# Shaping an antibody against a nucleotidyltransferase domain-containing protein

The starting design is an antibody Fv that sits against a mostly helical face of its target, a nucleotidyltransferase domain-containing protein.

Target: MGTWETIRKIYEKKREEREELRRRMIRKVLKALDRLSENVEFEEAVIFGSIVKPFCFTELSDVDVAFKGLERDKLFYAAAFLSDEIGRDVDVVELESIRFADRITREGLRWRRGSSC

Starting design: VH: QVQLVQSGAEVKKPGASVKVSCKASGYTFTDYSIHWVRQAPGQGLEWMGTIRPDTGYTNYAQKFQGRVSMTRDTSTSTVYMELSSLRYEDTAVYYCARANFNPRDPPPNHNPNPFRYWGQGTLVTVSS VL: QSVLTQPASVSGSPGQSITISCTGTSSVDIDMMLISWYQQHPGKAPKLMIYENSKRPSGVSSRFSGSKSGNTASLTISGLQAEDEADYYCFSLTEKNIYVFGGGTKLTVL

Folding the sequences together gives this model.
Amino acid sequence: MGTWETIRKIYEKKREEREELRRRMIRKVLKALDRLSENVEFEEAVIFGSIVKPFCFTELSDVDVAFKGLERDKLFYAAAFLSDEIGRDVDVVELESIRFADRITREGLRWRRGSSC
Amino acid sequence: QVQLVQSGAEVKKPGASVKVSCKASGYTFTDYSIHWVRQAPGQGLEWMGTIRPDTGYTNYAQKFQGRVSMTRDTSTSTVYMELSSLRYEDTAVYYCARANFNPRDPPPNHNPNPFRYWGQGTLVTVSS
Amino acid sequence: QSVLTQPASVSGSPGQSITISCTGTSSVDIDMMLISWYQQHPGKAPKLMIYENSKRPSGVSSRFSGSKSGNTASLTISGLQAEDEADYYCFSLTEKNIYVFGGGTKLTVL
């Protein structure tokens, strides 16, 4: 077994560990959005950024969430709620206020109310 | 009945540390965050930080980062706030306070973050 | 220094209505915040009077009302009474899970 094969195996193990973190974090965020929706009204939420890109999410990555139909004065509360639930910083934006909302919606992971079946 | 009972007044010298306790009763301790707020004599209210009792997660105001530590003991339903490297300007009444509503079963469209329930306050005096 | 600005003092006569303002600084957008108001009498812990801009907890007189418009939140006390003489603070959660109090307003009932 050559030195290149050993290096390749270490690299691939680290990549898979990052993917396990990413997938676990997605599940945490979806659960946190379910709980948020029990006390805050919004039409939809979209998880986007590095967390929805294979192999791009690390221990240092923030989580990005875009909301549609969330009252503007609840944005800081939603971010704080999600951050407390998942144990890391969450950045939130309004879909109504961002230039590339259609792209984020198309490329992100949508949360749907009552979709856990 | 929700109660937050704090430890008694303390007199400390500059450079020392103080640890104030806040014992909660009348509700499920792990359901609500506890916040610490201080008030120097003749001054306004100043938020110091929060602790989530179920996880131990903390978040501190930048001004106190590196000097404050908040911990909890779920077996005694008690939160602790420790402030180190005390200065004369740390002389204040220190309050613990609890969030207003149960986040596990809040009314729809409601924000549970305001502090309705407060401890009685603990005077910490820093003097030579 | 607080990012929520309040007047240092206001005064009114019994029976009048008064309004205490809470305004965001240039770097703070109150439009993104839910504002609470606290009353504090000397030597006492603060008491929650208003939450979510305009809601009253049980046990708080309907003489107290709250509103928010633009970058300013307001606490209005109607039918002013002597026991309303106290310090009043606006309060909110801000970005990055940080909480802030306004600088406080001393209400004097003349």

Every structure here, like every gain, loss or tie, is computed rather than measured. Numbering is sequential along each chain; binder residues carry VH or VL, and unprefixed residues are the target's.

VL covers a hydrophobic patch of F76, Y77 and A80 and forms salt bridges with R72 and D73, while VH reaches acidic D84 and E85. Each step applies swaps to the baseline, the best design so far.

## Around F76 and Y77

Problem 1. VH H110 grazes N39, and VH N113 grazes Y77. Any binding benefit from VH H110L + VH N113H?

Solution. Neither benefit nor harm is predicted, so the baseline stays. Neither replacement makes steady contact, suggesting that these positions contribute little.

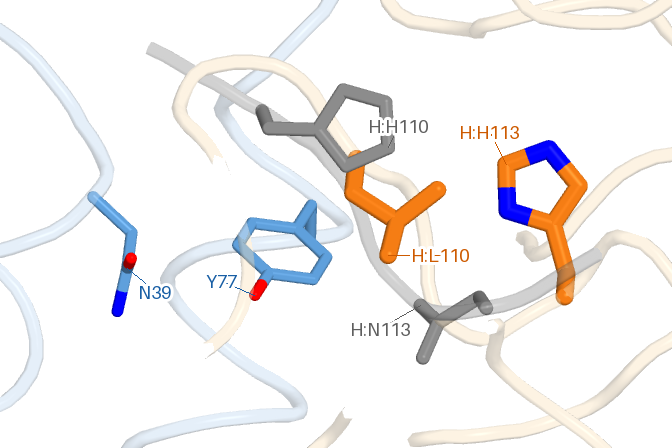
VH H110L + VH N113H near N39 and Y77, with old side chains gray, new ones orange and target residues blue. Dashes in these pictures mark polar contacts in a single prediction; some don't hold up in repeat predictions, and the text doesn't count them.

Problem 2. VL L34 rests against D73 and K74, VL T94 brushes F76, and VL E95 leans on it. In which direction does VL L34K + VL T94F + VL E95F push binding?

Solution. Steeply downward, by prediction. No reliable pose emerges, though a lysine beside K74 may suffer repulsion.

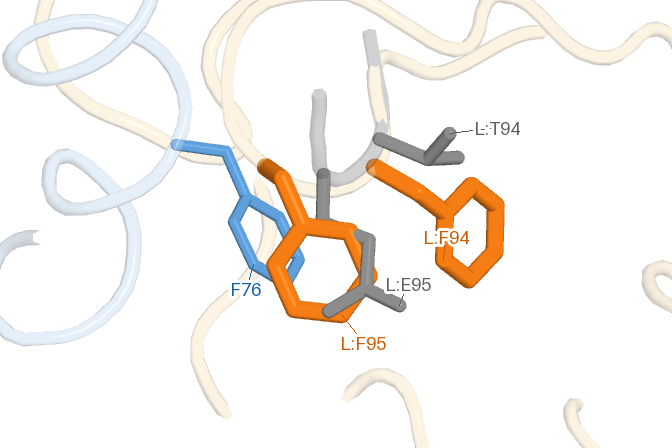
VL E95F + VL T94F near F76, overlaid on the earlier pose.

Problem 3. VH P107 skims E38 and N39, and VH P112 lies against Y77. VL D31 salt-bridges R72 and shares a backbone hydrogen bond with D73. Could VH P107T + VH P112L + VL D31S tighten the hold?

Solution. Yes, a tighter hold is predicted, and this becomes the baseline. Threonine makes no steady contact, leucine meets Y77, and serine hydrogen-bonds to R72 while keeping the backbone bond. Leucine may fit the ring better, but no swap is isolated.

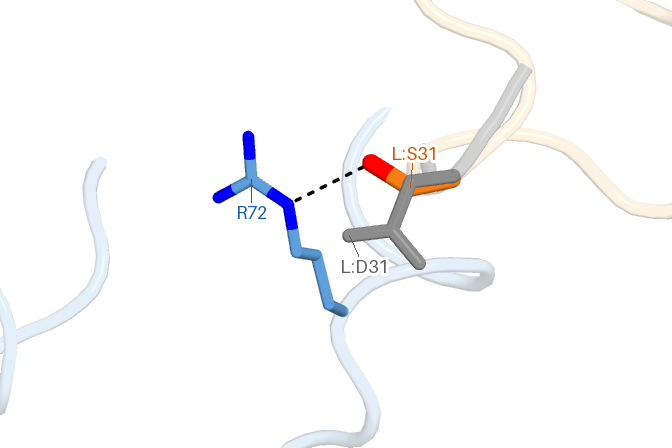
VL D31S beside R72.

Problem 4. VH L112 contacts Y77, VL M33 contacts F76, and VL N53 hydrogen-bonds to D73. Where does VH L112W + VL M33T + VL N53R stand against the baseline?

Solution. Far behind in predicted binding, with no trustworthy placement. Tryptophan may be too bulky, or threonine too short to cover F76.

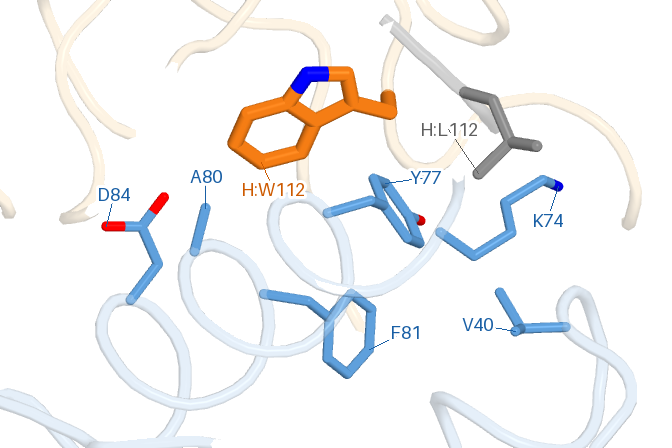
VH L112W among V40, K74, Y77 and F81.

## D84, E85 and the neighboring surface

Problem 5. VH P108 skims E38 and N39, VH L112 meets Y77, and VL N97 touches A80 and hydrogen-bonds to D84. True or false: VH P108N + VH L112T + VL N97G binds less tightly than the baseline?

Solution. True, far less tightly in the prediction. The pose is uncertain, but glycine cannot supply the side-chain bond to D84, and threonine offers less hydrophobic surface.

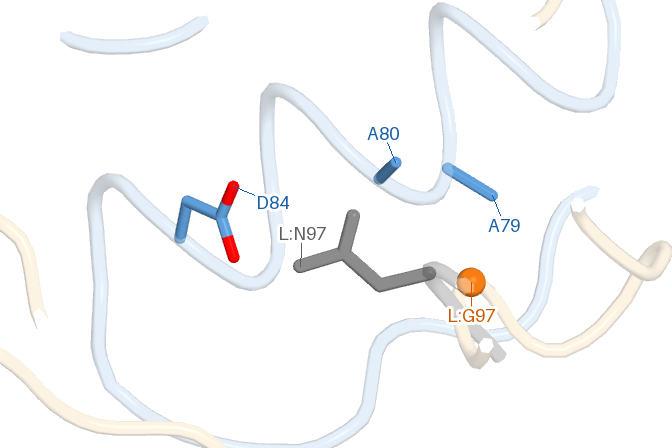
VL N97G beside A79, A80 and D84.

Problem 6. VH R52 salt-bridges E85 and hydrogen-bonds to the D84 backbone. VH N111 hydrogen-bonds to N39 and, through its backbone, Y77. Any benefit from VH R52L + VH N111F?

Solution. None; it is a large predicted liability, without a dependable pose. Hydrophobic side chains presumably cannot satisfy these polar partners.

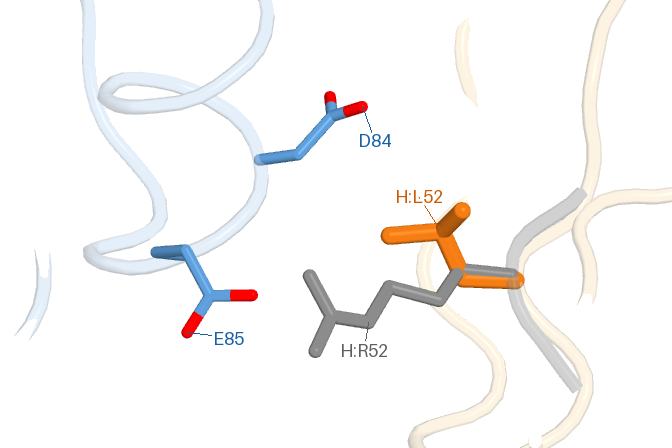
VH R52L near D84 and E85, overlaid on the earlier pose.

Problem 7. VH Y57 leans on D84, VL L93 nestles among F76, Y77 and A80, and VL T94 brushes F76. Which way does VH Y57N + VL L93F + VL T94V push binding?

Solution. Sharply downward in the model. The VL replacements keep their neighbors and VH P103 reaches E85, but the new asparagine leaves D84, and VL N97 loses its bond there. Loosening around D84 may explain the drop.

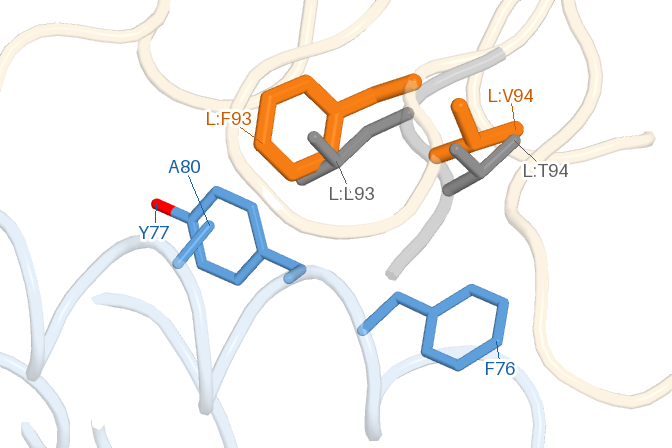
VL L93F + VL T94V by F76, Y77 and A80.

Problem 8. VH L112 meets Y77, VL D29 salt-bridges R72, and VL T94 brushes F76. Could VH L112I + VL D29S + VL T94S give a tighter hold?

Solution. No, the predicted hold stays similar, and the baseline stands. Isoleucine keeps Y77, both serines graze F76, and VL V28 now lies against that ring. The lost salt bridge seems dispensable or compensated.

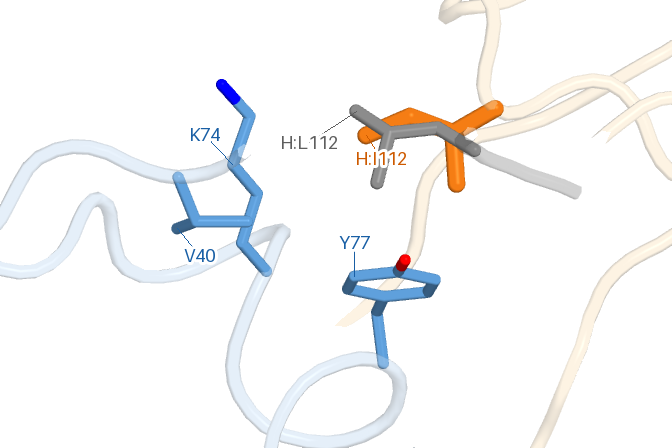
VH L112I beside V40, K74 and Y77.

Problem 9. VH R52 engages D84 and E85, while VH N111 bonds to N39 and Y77. Where does VH R52E + VH N111D stand?

Solution. Far behind the baseline, as computed. No convincing pose forms; glutamate facing acidic D84 and E85 probably brings repulsion.

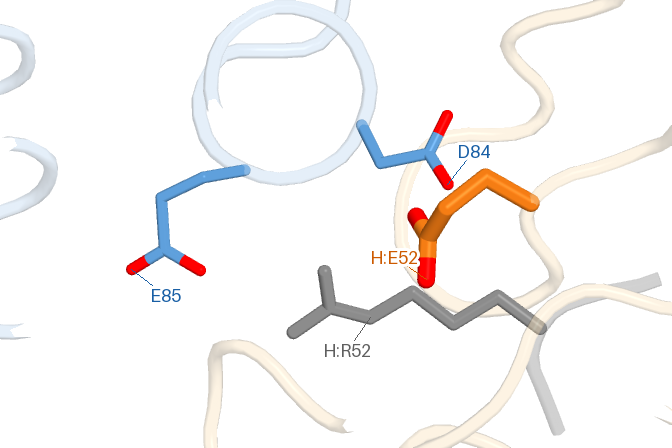
VH R52E beside D84 and E85.

Problem 10. VH P106 grazes E38, and VL L93 contacts F76, Y77 and A80. True or false: VH P106K + VL L93M binds less tightly?

Solution. True, predicted binding weakens. Lysine gains a salt bridge to E38 and methionine keeps leucine's neighbors, yet VL N97 again loses its bond to D84. Reshaping VL L93 may disturb that bond, as step 7 also suggests.

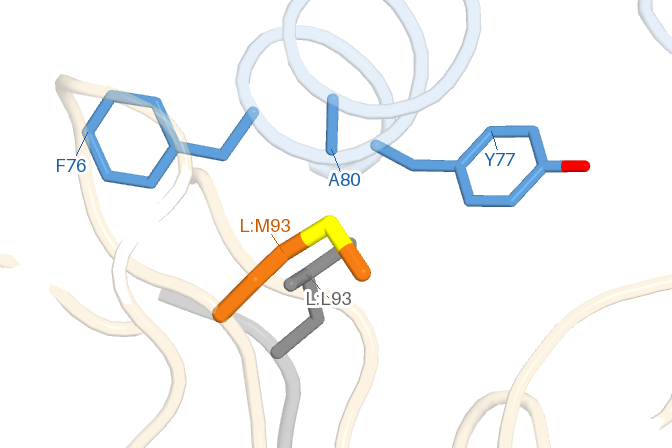
VL L93M against F76, Y77 and A80.

Problem 11. VH R52 pairs with E85, and VL D29 with R72. Any binding benefit from VH R52W + VL D29T?

Solution. None; it is a predicted liability. Tryptophan lies on D84 and keeps the backbone bond, and VH P103 reaches E85, but both salt bridges vanish and VH Y57 leaves D84. Since step 8 tolerates losing VL D29, the missing arginine is the likelier cause.

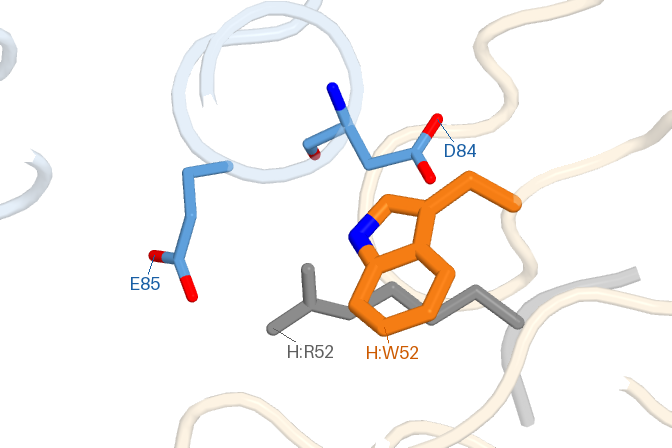
VH R52W beside D84 and E85.

## From R72 to A80

Problem 12. VH N111 bonds to N39 and Y77, VL S31 bonds to R72 and D73, and VL L34 touches K74 and shares a backbone bond with D73. In which direction does VH N111S + VL S31H + VL L34F push binding?

Solution. Downward, by prediction. Serine loses contact, histidine merely rests on R72, and phenylalanine adds Y77. The missing hydrogen bonds may outweigh that addition; VH Y57 also leaves D84, and VL D29 loses its salt bridge.

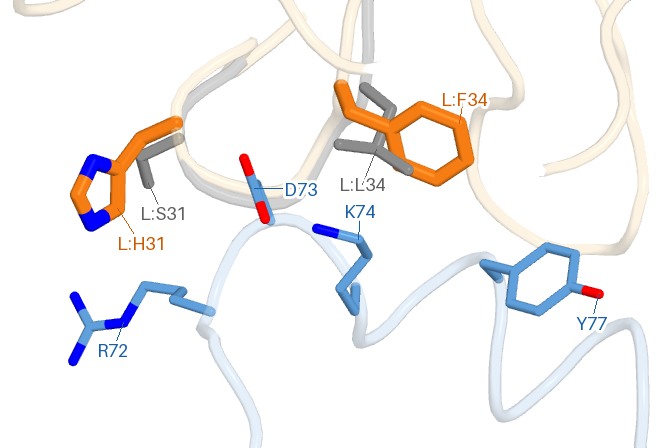
VL L34F + VL S31H near R72, D73, K74 and Y77.

Problem 13. VH P103 skims R35 and E38, VL S31 bonds to R72 and D73, and VL L93 occupies the hydrophobic patch. Could VH P103K + VL S31R + VL L93Q tighten the hold?

Solution. No, a much looser hold is expected, with no credible pose. Positive charges near R35 and R72, or a polar amide on the patch, could each hurt.

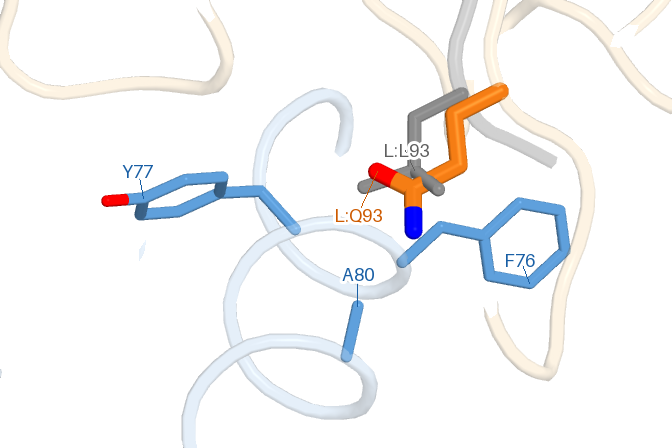
VL L93Q by F76, Y77 and A80.

Problem 14. VH P108 skims E38 and N39, while VL M33 presses on F76 and VL T94 brushes it. Where does VH P108H + VL M33N + VL T94V stand?

Solution. Far behind the baseline in predicted binding, its placement unresolved. As in step 4, a short polar residue replaces methionine and may uncover F76, though the accompanying swaps cloud both cases.

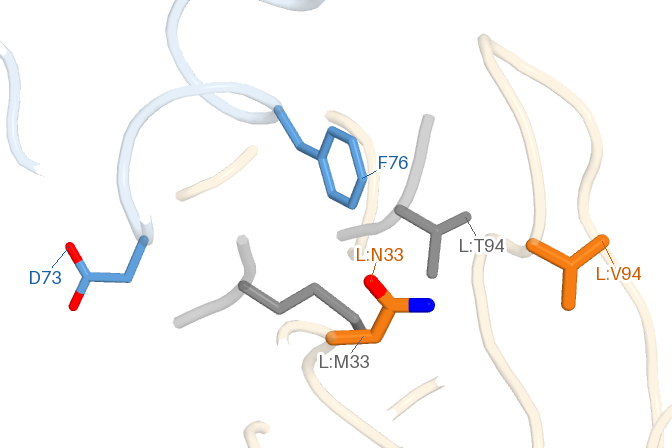
VL M33N + VL T94V near D73 and F76.

## The R35 helix and across the face

Problem 15. VH P103 only grazes R35 and E38, and VH P106 grazes E38. True or false: VH P103F + VH P106L binds less tightly?

Solution. False; it is predicted to bind more tightly and becomes the baseline. The phenylalanine backbone hydrogen-bonds to R35. Leucine settles against R35, E38 and F81, its backbone bonding to N39, and VL K96 gains a salt bridge to D62. Removing prolines frees backbone amides and may let the loop mold to the helix.

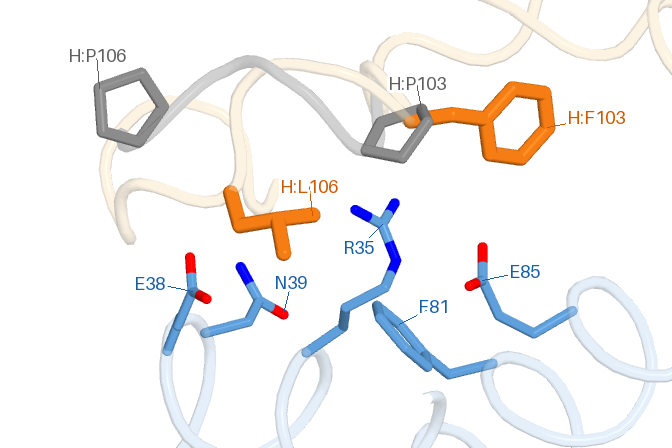
VH P106L + VH P103F near R35, E38, N39 and F81, with the old binder overlaid on the new pose.

Problem 16. VH F101 lies against F81, and VL M32 against R72, L75 and F76. Any benefit from VH F101L + VL M32Y?

Solution. Yes, a predicted benefit, and both swaps join the baseline. Each keeps its partners. VL S31 now rests on R72 without hydrogen bonding, VL D29 loses its salt bridge, and VL L93 leaves F76. Tyrosine may fill its site better, but the contacts do not explain the gain.

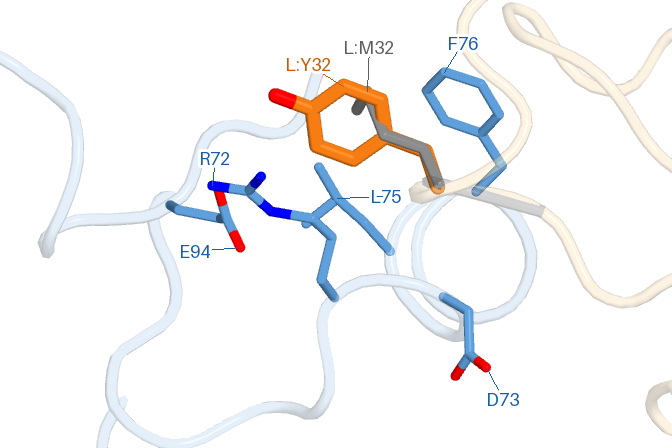
VL M32Y among R72, D73, L75, F76 and E94.

Problem 17. VH P108 skims E38 and N39, VL N97 touches A80 and bonds to D84, and VL I98 has no lasting contact. Which way does VH P108K + VL N97R + VL I98T push binding?

Solution. Downward, as modelled. Arginine touches A80 and S83 and salt-bridges D84 and D89, while lysine and threonine make no steady contact. VH L101 gains Y77, but VH L106 loses its N39 bond and VH L112 leaves V40. The new bridges may not repay that disturbance.

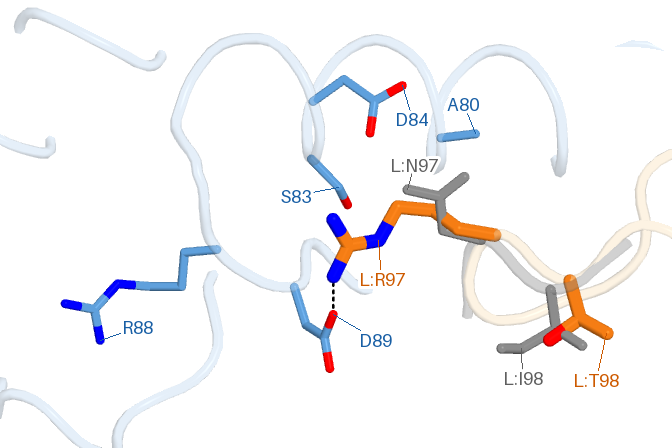
VL N97R + VL I98T near A80, S83, D84 and D89.

## What this target wants

The best design comes from step 16 and is predicted to bind far better than the start, with a confidently modelled interface. It carries VH F101L + VH P103F + VH P106L + VH P107T + VH P112L + VL D31S + VL M32Y.

Final design: VH: QVQLVQSGAEVKKPGASVKVSCKASGYTFTDYSIHWVRQAPGQGLEWMGTIRPDTGYTNYAQKFQGRVSMTRDTSTSTVYMELSSLRYEDTAVYYCARANLNFRDLTPNHNLNPFRYWGQGTLVTVSS VL: QSVLTQPASVSGSPGQSITISCTGTSSVDISYMLISWYQQHPGKAPKLMIYENSKRPSGVSSRFSGSKSGNTASLTISGLQAEDEADYYCFSLTEKNIYVFGGGTKLTVL

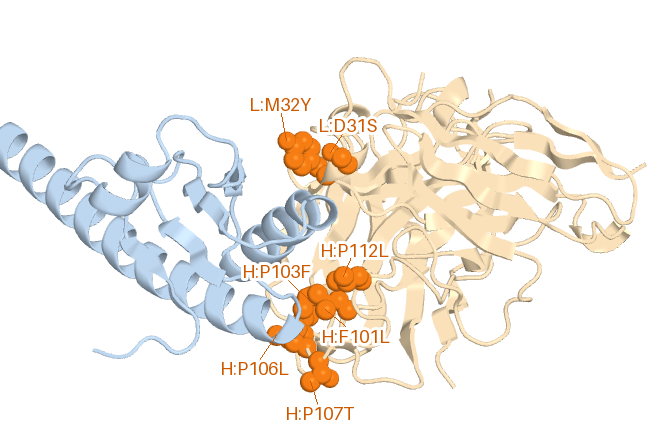
The final complex, target pale blue and binder pale orange, with changed side chains as orange spheres.

Because swaps come in groups, single-position preferences remain inferences. The predictions favor hydrophobic cover from L75 to F81: tyrosine at VL 32, methionine at VL 33, leucine at VL 93 and VH 101, and leucine or isoleucine at VH 112. Along the R35 helix, they favor VH F103 and VH L106 over prolines.

Around that core, they favor keeping VH R52 for E85, VH Y57 and VL N97 for D84, and a small VL S31 whose backbone bonds to D73. They disfavor hydrophobic or acidic replacements at VH 52 and VH 111, short polar residues at VL 33, and extra salt bridges bought at the expense of existing hydrogen bonds.